The binder covers a patch of helices and loops on a histidine phosphatase family protein from Bacillales. This surface is rich in lysine and arginine, interspersed with acidic side chains and small nonpolar footholds of proline, alanine and valine. The binder is an antibody Fv, made of VH and VL. All structures and binding outcomes described here are computed, not measured.

Target: MKKLYCIRHCSAEGQHPDAALTADGEKQALDLFLYMKELEIDVIISSPYVRAKQTVRHLAESKKLKIEVDARLGERRLAGTDLPDWLEHLKRSFEDEHAVLPGGESSYEASKRALSLVDDLLQRKENHIALVTHGNLLALLLKAFDPSAGFHTWQALTNPDVYEIDLTEKRVRRLWA

Starting design: VH: EVQLVQSGAEVKKPGASVKVSCKASGYTITDYDIYWVRQAPGQGLEWIGEILYDQDDTNFNEKFKSRATLTVDTSTSTAYLELSSLRSEDTAVYYCARGYNLDYWGQGTLVTVSS VL: DIQMTQSPSSLSASVGDRVTITCKASQNIYGWLAWFQQKPGKAPKGLIYSTSNLQSGVPSRFSGSGSGTDFTLTISSLQPEDFATYYCQQHVNNYLTFGQGTKVEIK

Numbering is sequential along each chain and follows no antibody scheme. Binder residues carry the prefix VH or VL, and unprefixed residues belong to the target. Each step mutates the baseline, the best design so far.

## Step 1: VH Q55N + VL Q55E

VH Q55, in CDR-H2, has no stable contact with the target, while VL Q55, in CDR-L2, grazes H16. As long as this pair is included, the binder is predicted to outbind the starting design.

VL E55 hydrogen-bonds to H16, whereas VH N55 stays unengaged. Elsewhere, VH Y53 settles against R57. A carboxylate is a good partner for histidine, which makes the VL mutation the likelier contributor, though neither is tested alone. Both enter the baseline.

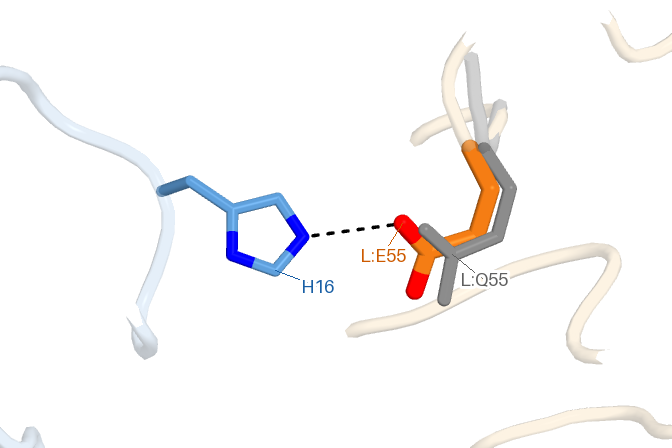
VL Q55E beside H16, with the old side chain in gray, the new one in orange and the target in blue. The close-ups each come from a single predicted structure, whose polar contacts are dashed; the discussion ignores those that don't recur across predictions.

## Step 2: VH D33K + VH Y53L

VH D33 forms a salt bridge with K53, and VH Y53 lies against R57 and hydrogen-bonds to its backbone. With both mutations on the binder, predicted binding is far down against the baseline.

The variant has no reliable pose. Lysine facing K53 probably brings repulsion, and leucine cannot supply tyrosine's hydrogen bond, but the two costs cannot be separated.

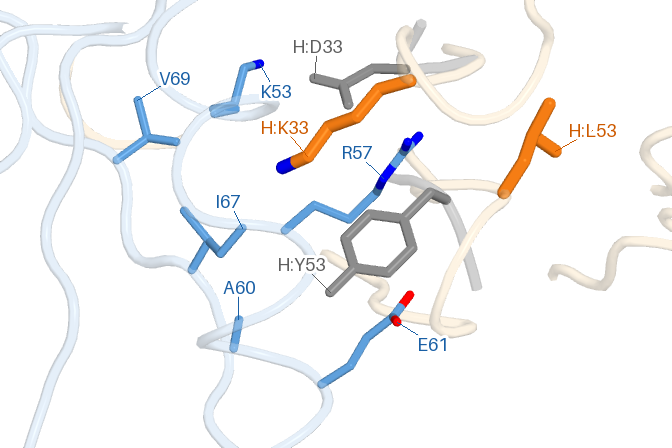
VH D33K + VH Y53L laid onto the baseline pose, near K53, R57 and I67.

## Step 3: VH N59Q

VH N59, in CDR-H2, has no lasting partner on the target. Lengthening it to glutamine yields a binder expected to grip less firmly than the baseline.

VH Q59 finds no partner either, while VH N101 loses contact with H16 and VL W32 with R77. The local contacts do not explain these effects.

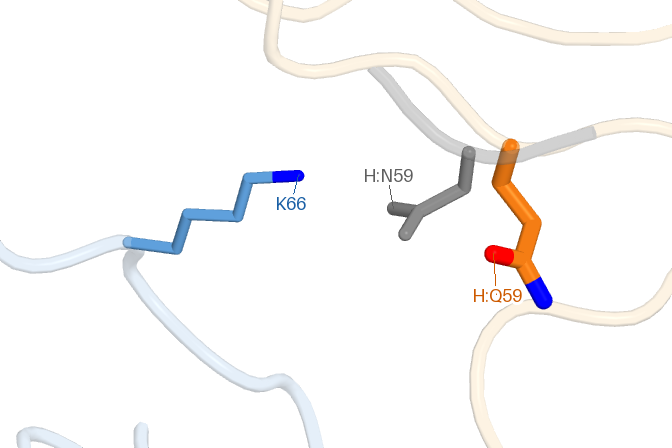
VH N59Q near K66.

## Step 4: VH L52Y

VH L52, also in CDR-H2, rests on I67. When introduced into this binder, VH L52Y severely impairs modelled binding.

The tyrosine lies against K53 instead, and VH D31 loses its backbone hydrogen bond to Q54. The larger ring seems unable to reproduce the aliphatic fit of leucine against isoleucine.

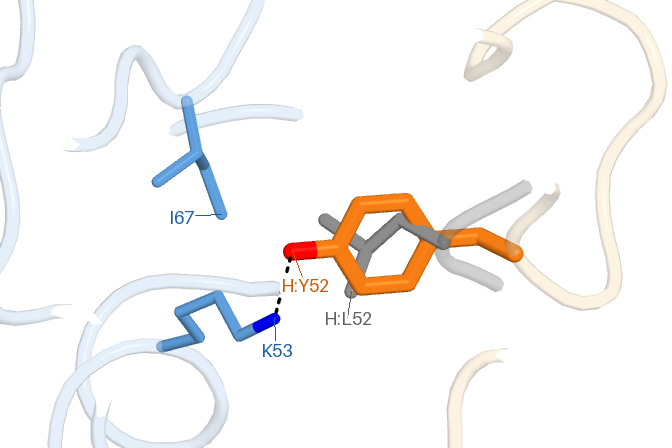
VH L52Y with K53 and I67.

## Step 5: VH D31T

VH D31, in CDR-H1, forms a salt bridge with R57 and a backbone hydrogen bond to Q54, but sits near the like charge of E26. The binder bearing VH D31T is predicted to engage the target about as tightly as the baseline does.

Threonine only brushes A20, V50, Q54 and R57. Relief from repulsion may offset the lost attractions. The baseline keeps its aspartate.

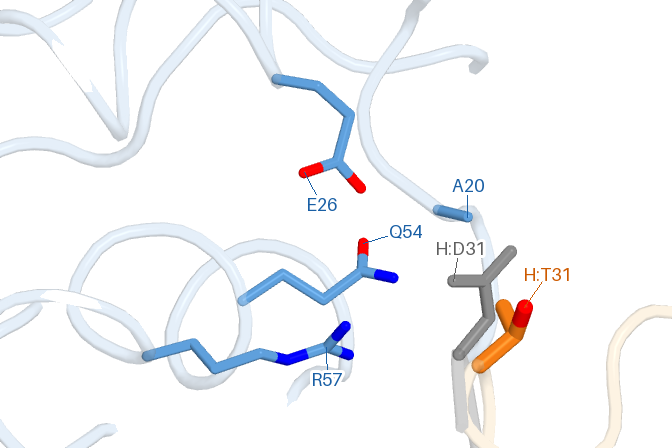
VH D31T among A20, E26, Q54 and R57.

## Step 6: VH D31E

The same aspartate, with its links to R57 and Q54, now gains one methylene. As long as VH D31E is included, the binder is expected to underperform the baseline.

Glutamate loses both links yet remains close to E26. Unlike threonine, it appears to pay for a negative charge and receive nothing in return.

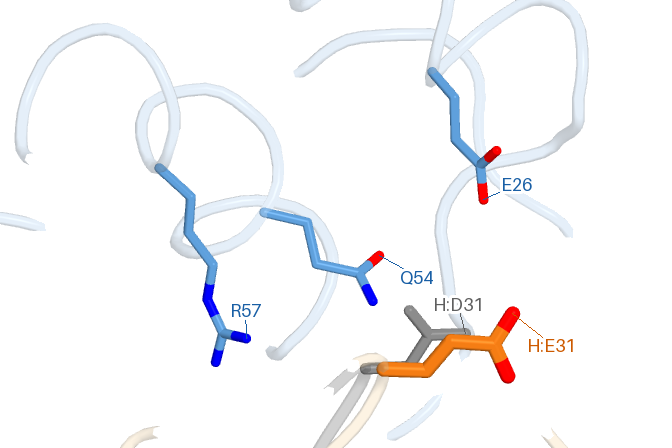
VH D31E with E26, Q54 and R57.

## Step 7: VH L52Q

The leucine resting on I67 is exchanged for a polar amide. With VH L52Q on the binder, computed binding is down relative to the baseline.

Glutamine merely skims K53 and I67. Together with the tyrosine result, this suggests that the site prefers a compact, nonpolar side chain.

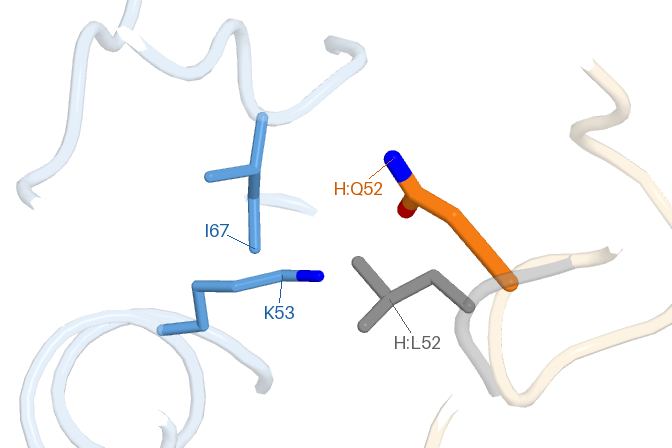
VH L52Q beside K53 and I67.

## Step 8: VL Y49F

VL Y49, a framework residue, lies against H16 and P17. Removing its hydroxyl yields a binder predicted to hold the target less firmly than the baseline.

Phenylalanine keeps both contacts, although VL W32 parts from R77. The hydroxyl may help position neighboring residues, but no direct bond to the target accounts for its value.

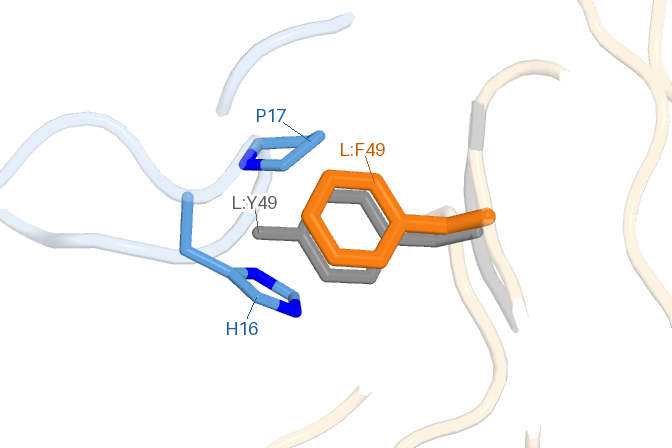
VL Y49F against H16 and P17.

## Step 9: VL Y30K

VL Y30, in CDR-L1, leans on R72 and R113, and its backbone hydrogen-bonds to R77. Introducing VL Y30K sharply impairs predicted binding.

The variant cannot be placed on the target with confidence. An aromatic ring can lie comfortably along arginine side chains, whereas lysine probably meets repulsion among them.

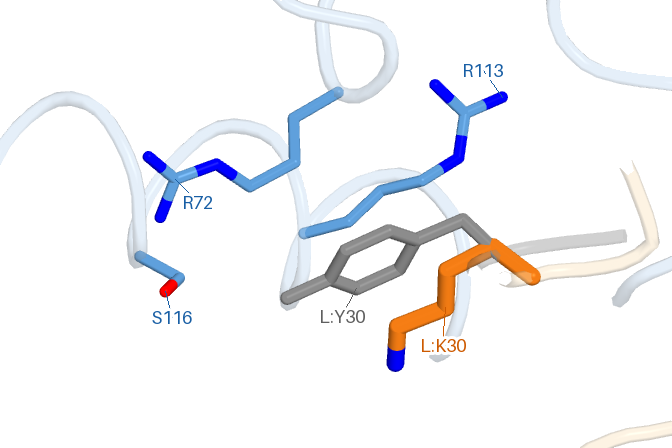
VL Y30K near R72, R113 and S116.

## Step 10: VH L102F

VH L102, in CDR-H3, makes only glancing contact with D18. The binder bearing VH L102F engages the target, by prediction, about as tightly as the baseline does.

Phenylalanine is just as marginal, so its added surface apparently finds nothing to cover. Leucine stays.

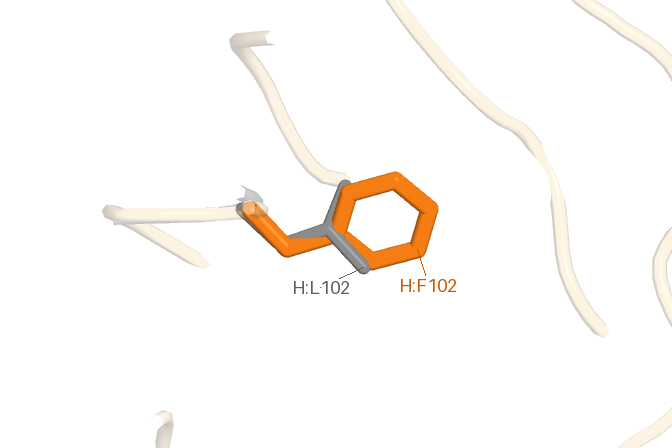
VH L102F, with no target residue close enough to draw.

## Step 11: VL V92F

VL V92, in CDR-L3, sits against A71. With VL V92F included, the binder is expected to outbind the baseline.

The ring keeps A71 and extends to R72, while VL Y30 gives up R72 and VL W32 leaves R77. A broad face covering both alanine and arginine plausibly outweighs those losses. The mutation joins the baseline.

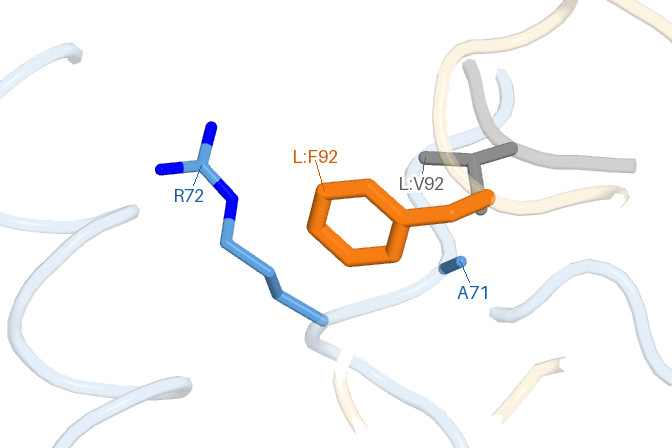
VL V92F with A71 and R72.

## Step 12: VH G99E

VH G99, in CDR-H3, lightly touches D18. With VH G99E on the binder, modelled binding falls far below the baseline.

Glutamate contacts V50 and forms a salt bridge with K53. However, VH Y100 loses its backbone hydrogen bond to D18, and VH N101 leaves H16 and P17 while gaining a hydrogen bond to D18. Making room for a side chain seems to disturb the loop more than a new ion pair can repay.

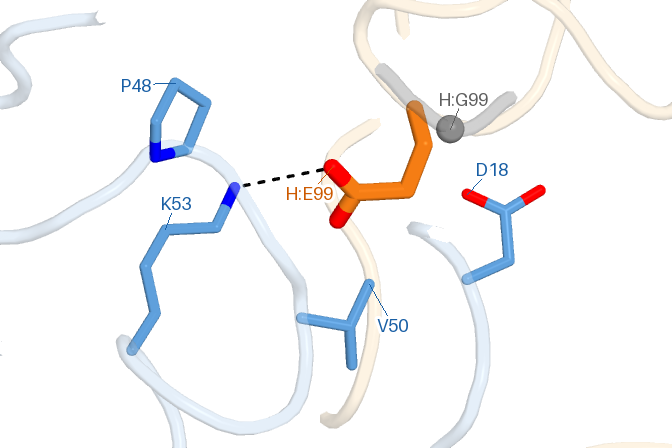
VH G99E among D18, P48, V50 and K53.

## Step 13: VH Y100K

Neighboring VH Y100 covers P48 and hydrogen-bonds to D18 through its backbone. VH Y100K yields a binder predicted to grip far less firmly than the baseline.

No dependable pose emerges. Lysine lacks the flat face that suits proline, and its charge is probably unwelcome on this largely basic surface.

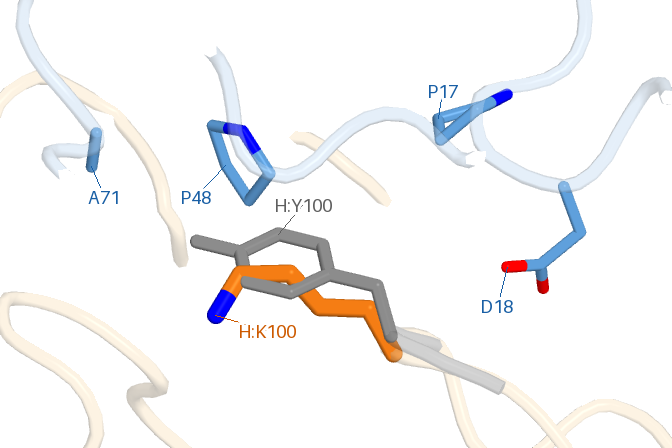
VH Y100K near P17, D18, P48 and A71.

## Step 14: VL G31N + VL Y49F

VL G31, in CDR-L1, grazes R77, and VL Y49 rests on H16 and P17. Introduced together, the mutations greatly impair computed binding.

Both positions keep their contacts. VL N53 gains a hydrogen bond to R77, but those from VL Y30 to R77 and from VL S52 to G103 disappear. VL Y49F is unfavorable alone in step 8 and likely contributes, while the asparagine's share is uncertain.

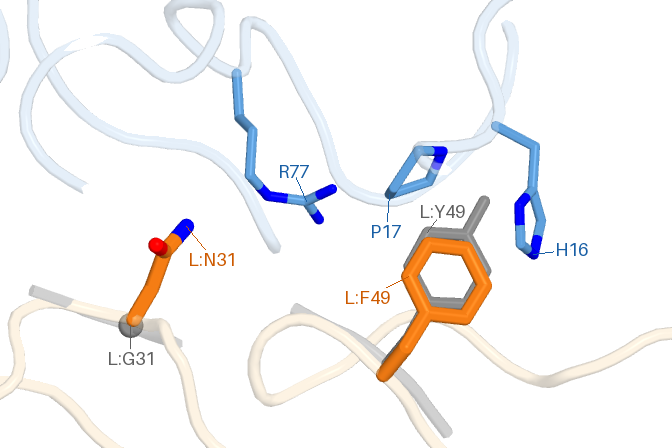
VL G31N + VL Y49F with H16, P17 and R77.

## Step 15: VL Y30D + VL G31Q

VL Y30 now leans on R113 and retains its backbone bond to R77, which VL G31 just reaches. The binder bearing both mutations is predicted to engage the target much less tightly than the baseline does.

Glutamine lies along R77 and hydrogen-bonds to it, but aspartate loses the backbone bond and scarcely meets R113. As with VL Y30K, the missing ring is a plausible cause, although this pair does not isolate it.

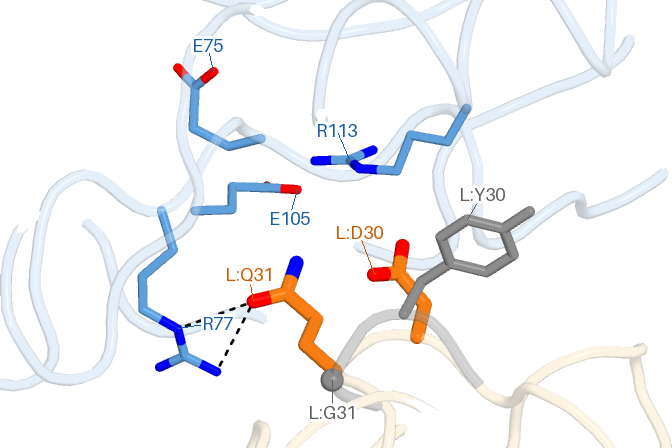
VL Y30D + VL G31Q among E75, R77, E105 and R113.

## Step 16: VL G31F

The glycine at the edge of R77 now receives an aromatic side chain. As long as VL G31F is included, the binder is predicted to outbind the baseline.

Phenylalanine spreads over R77 and E105. Target Y49 gains contact with VH Y100 and a hydrogen bond from VL W32, and the VL S50 backbone bonds to R77, though three other hydrogen bonds are lost. The added packing probably more than pays for this rearrangement, and the mutation is kept.

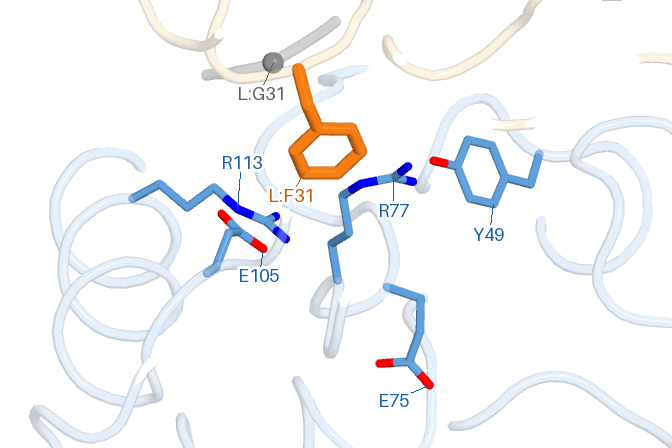
VL G31F with target residues Y49, R77, E105 and R113.

## What the target wants

The best design combines VH Q55N + VL Q55E + VL V92F + VL G31F. It has a confidently modelled interface and is predicted to bind far better than the starting design.

Final design: VH: EVQLVQSGAEVKKPGASVKVSCKASGYTITDYDIYWVRQAPGQGLEWIGEILYDNDDTNFNEKFKSRATLTVDTSTSTAYLELSSLRSEDTAVYYCARGYNLDYWGQGTLVTVSS VL: DIQMTQSPSSLSASVGDRVTITCKASQNIYFWLAWFQQKPGKAPKGLIYSTSNLESGVPSRFSGSGSGTDFTLTISSLQPEDFATYYCQQHFNNYLTFGQGTKVEIK

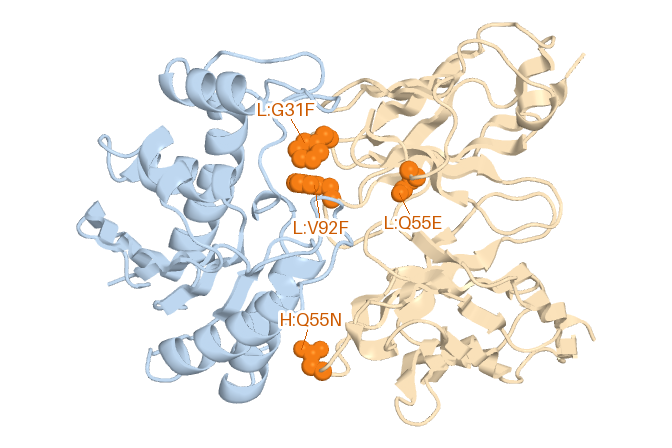
The final complex, with the target in pale blue, the binder in pale orange and the side chains that differ from the start as orange spheres.

The predictions favor aromatic faces against this target's arginines and prolines: VL Y30 on R113, VL F31 on R77, VL F92 on A71 and R72, VH Y100 on P48, and VL Y49, with its hydroxyl, on H16 and P17. VH Y32 and VL W32 also carry the modelled interface, though neither is varied.

Acidic side chains appear useful where they fit a specific partner, as VH D33 does with K53 and VL E55 with H16, although both are changed only in pairs. VH position 31 accepts aspartate or threonine more readily than glutamate. Elsewhere, the predictions favor keeping the compact VH L52, the shorter amide of VH N59 and the glycine at VH 99, while extra bulk at VH 102 offers no gain.

They disfavor trading interface rings for charged side chains, placing lysine against basic residues, and rearranging CDR-H3 for the sake of a salt bridge. On this surface, complementary charge seems to help only when the shape also fits.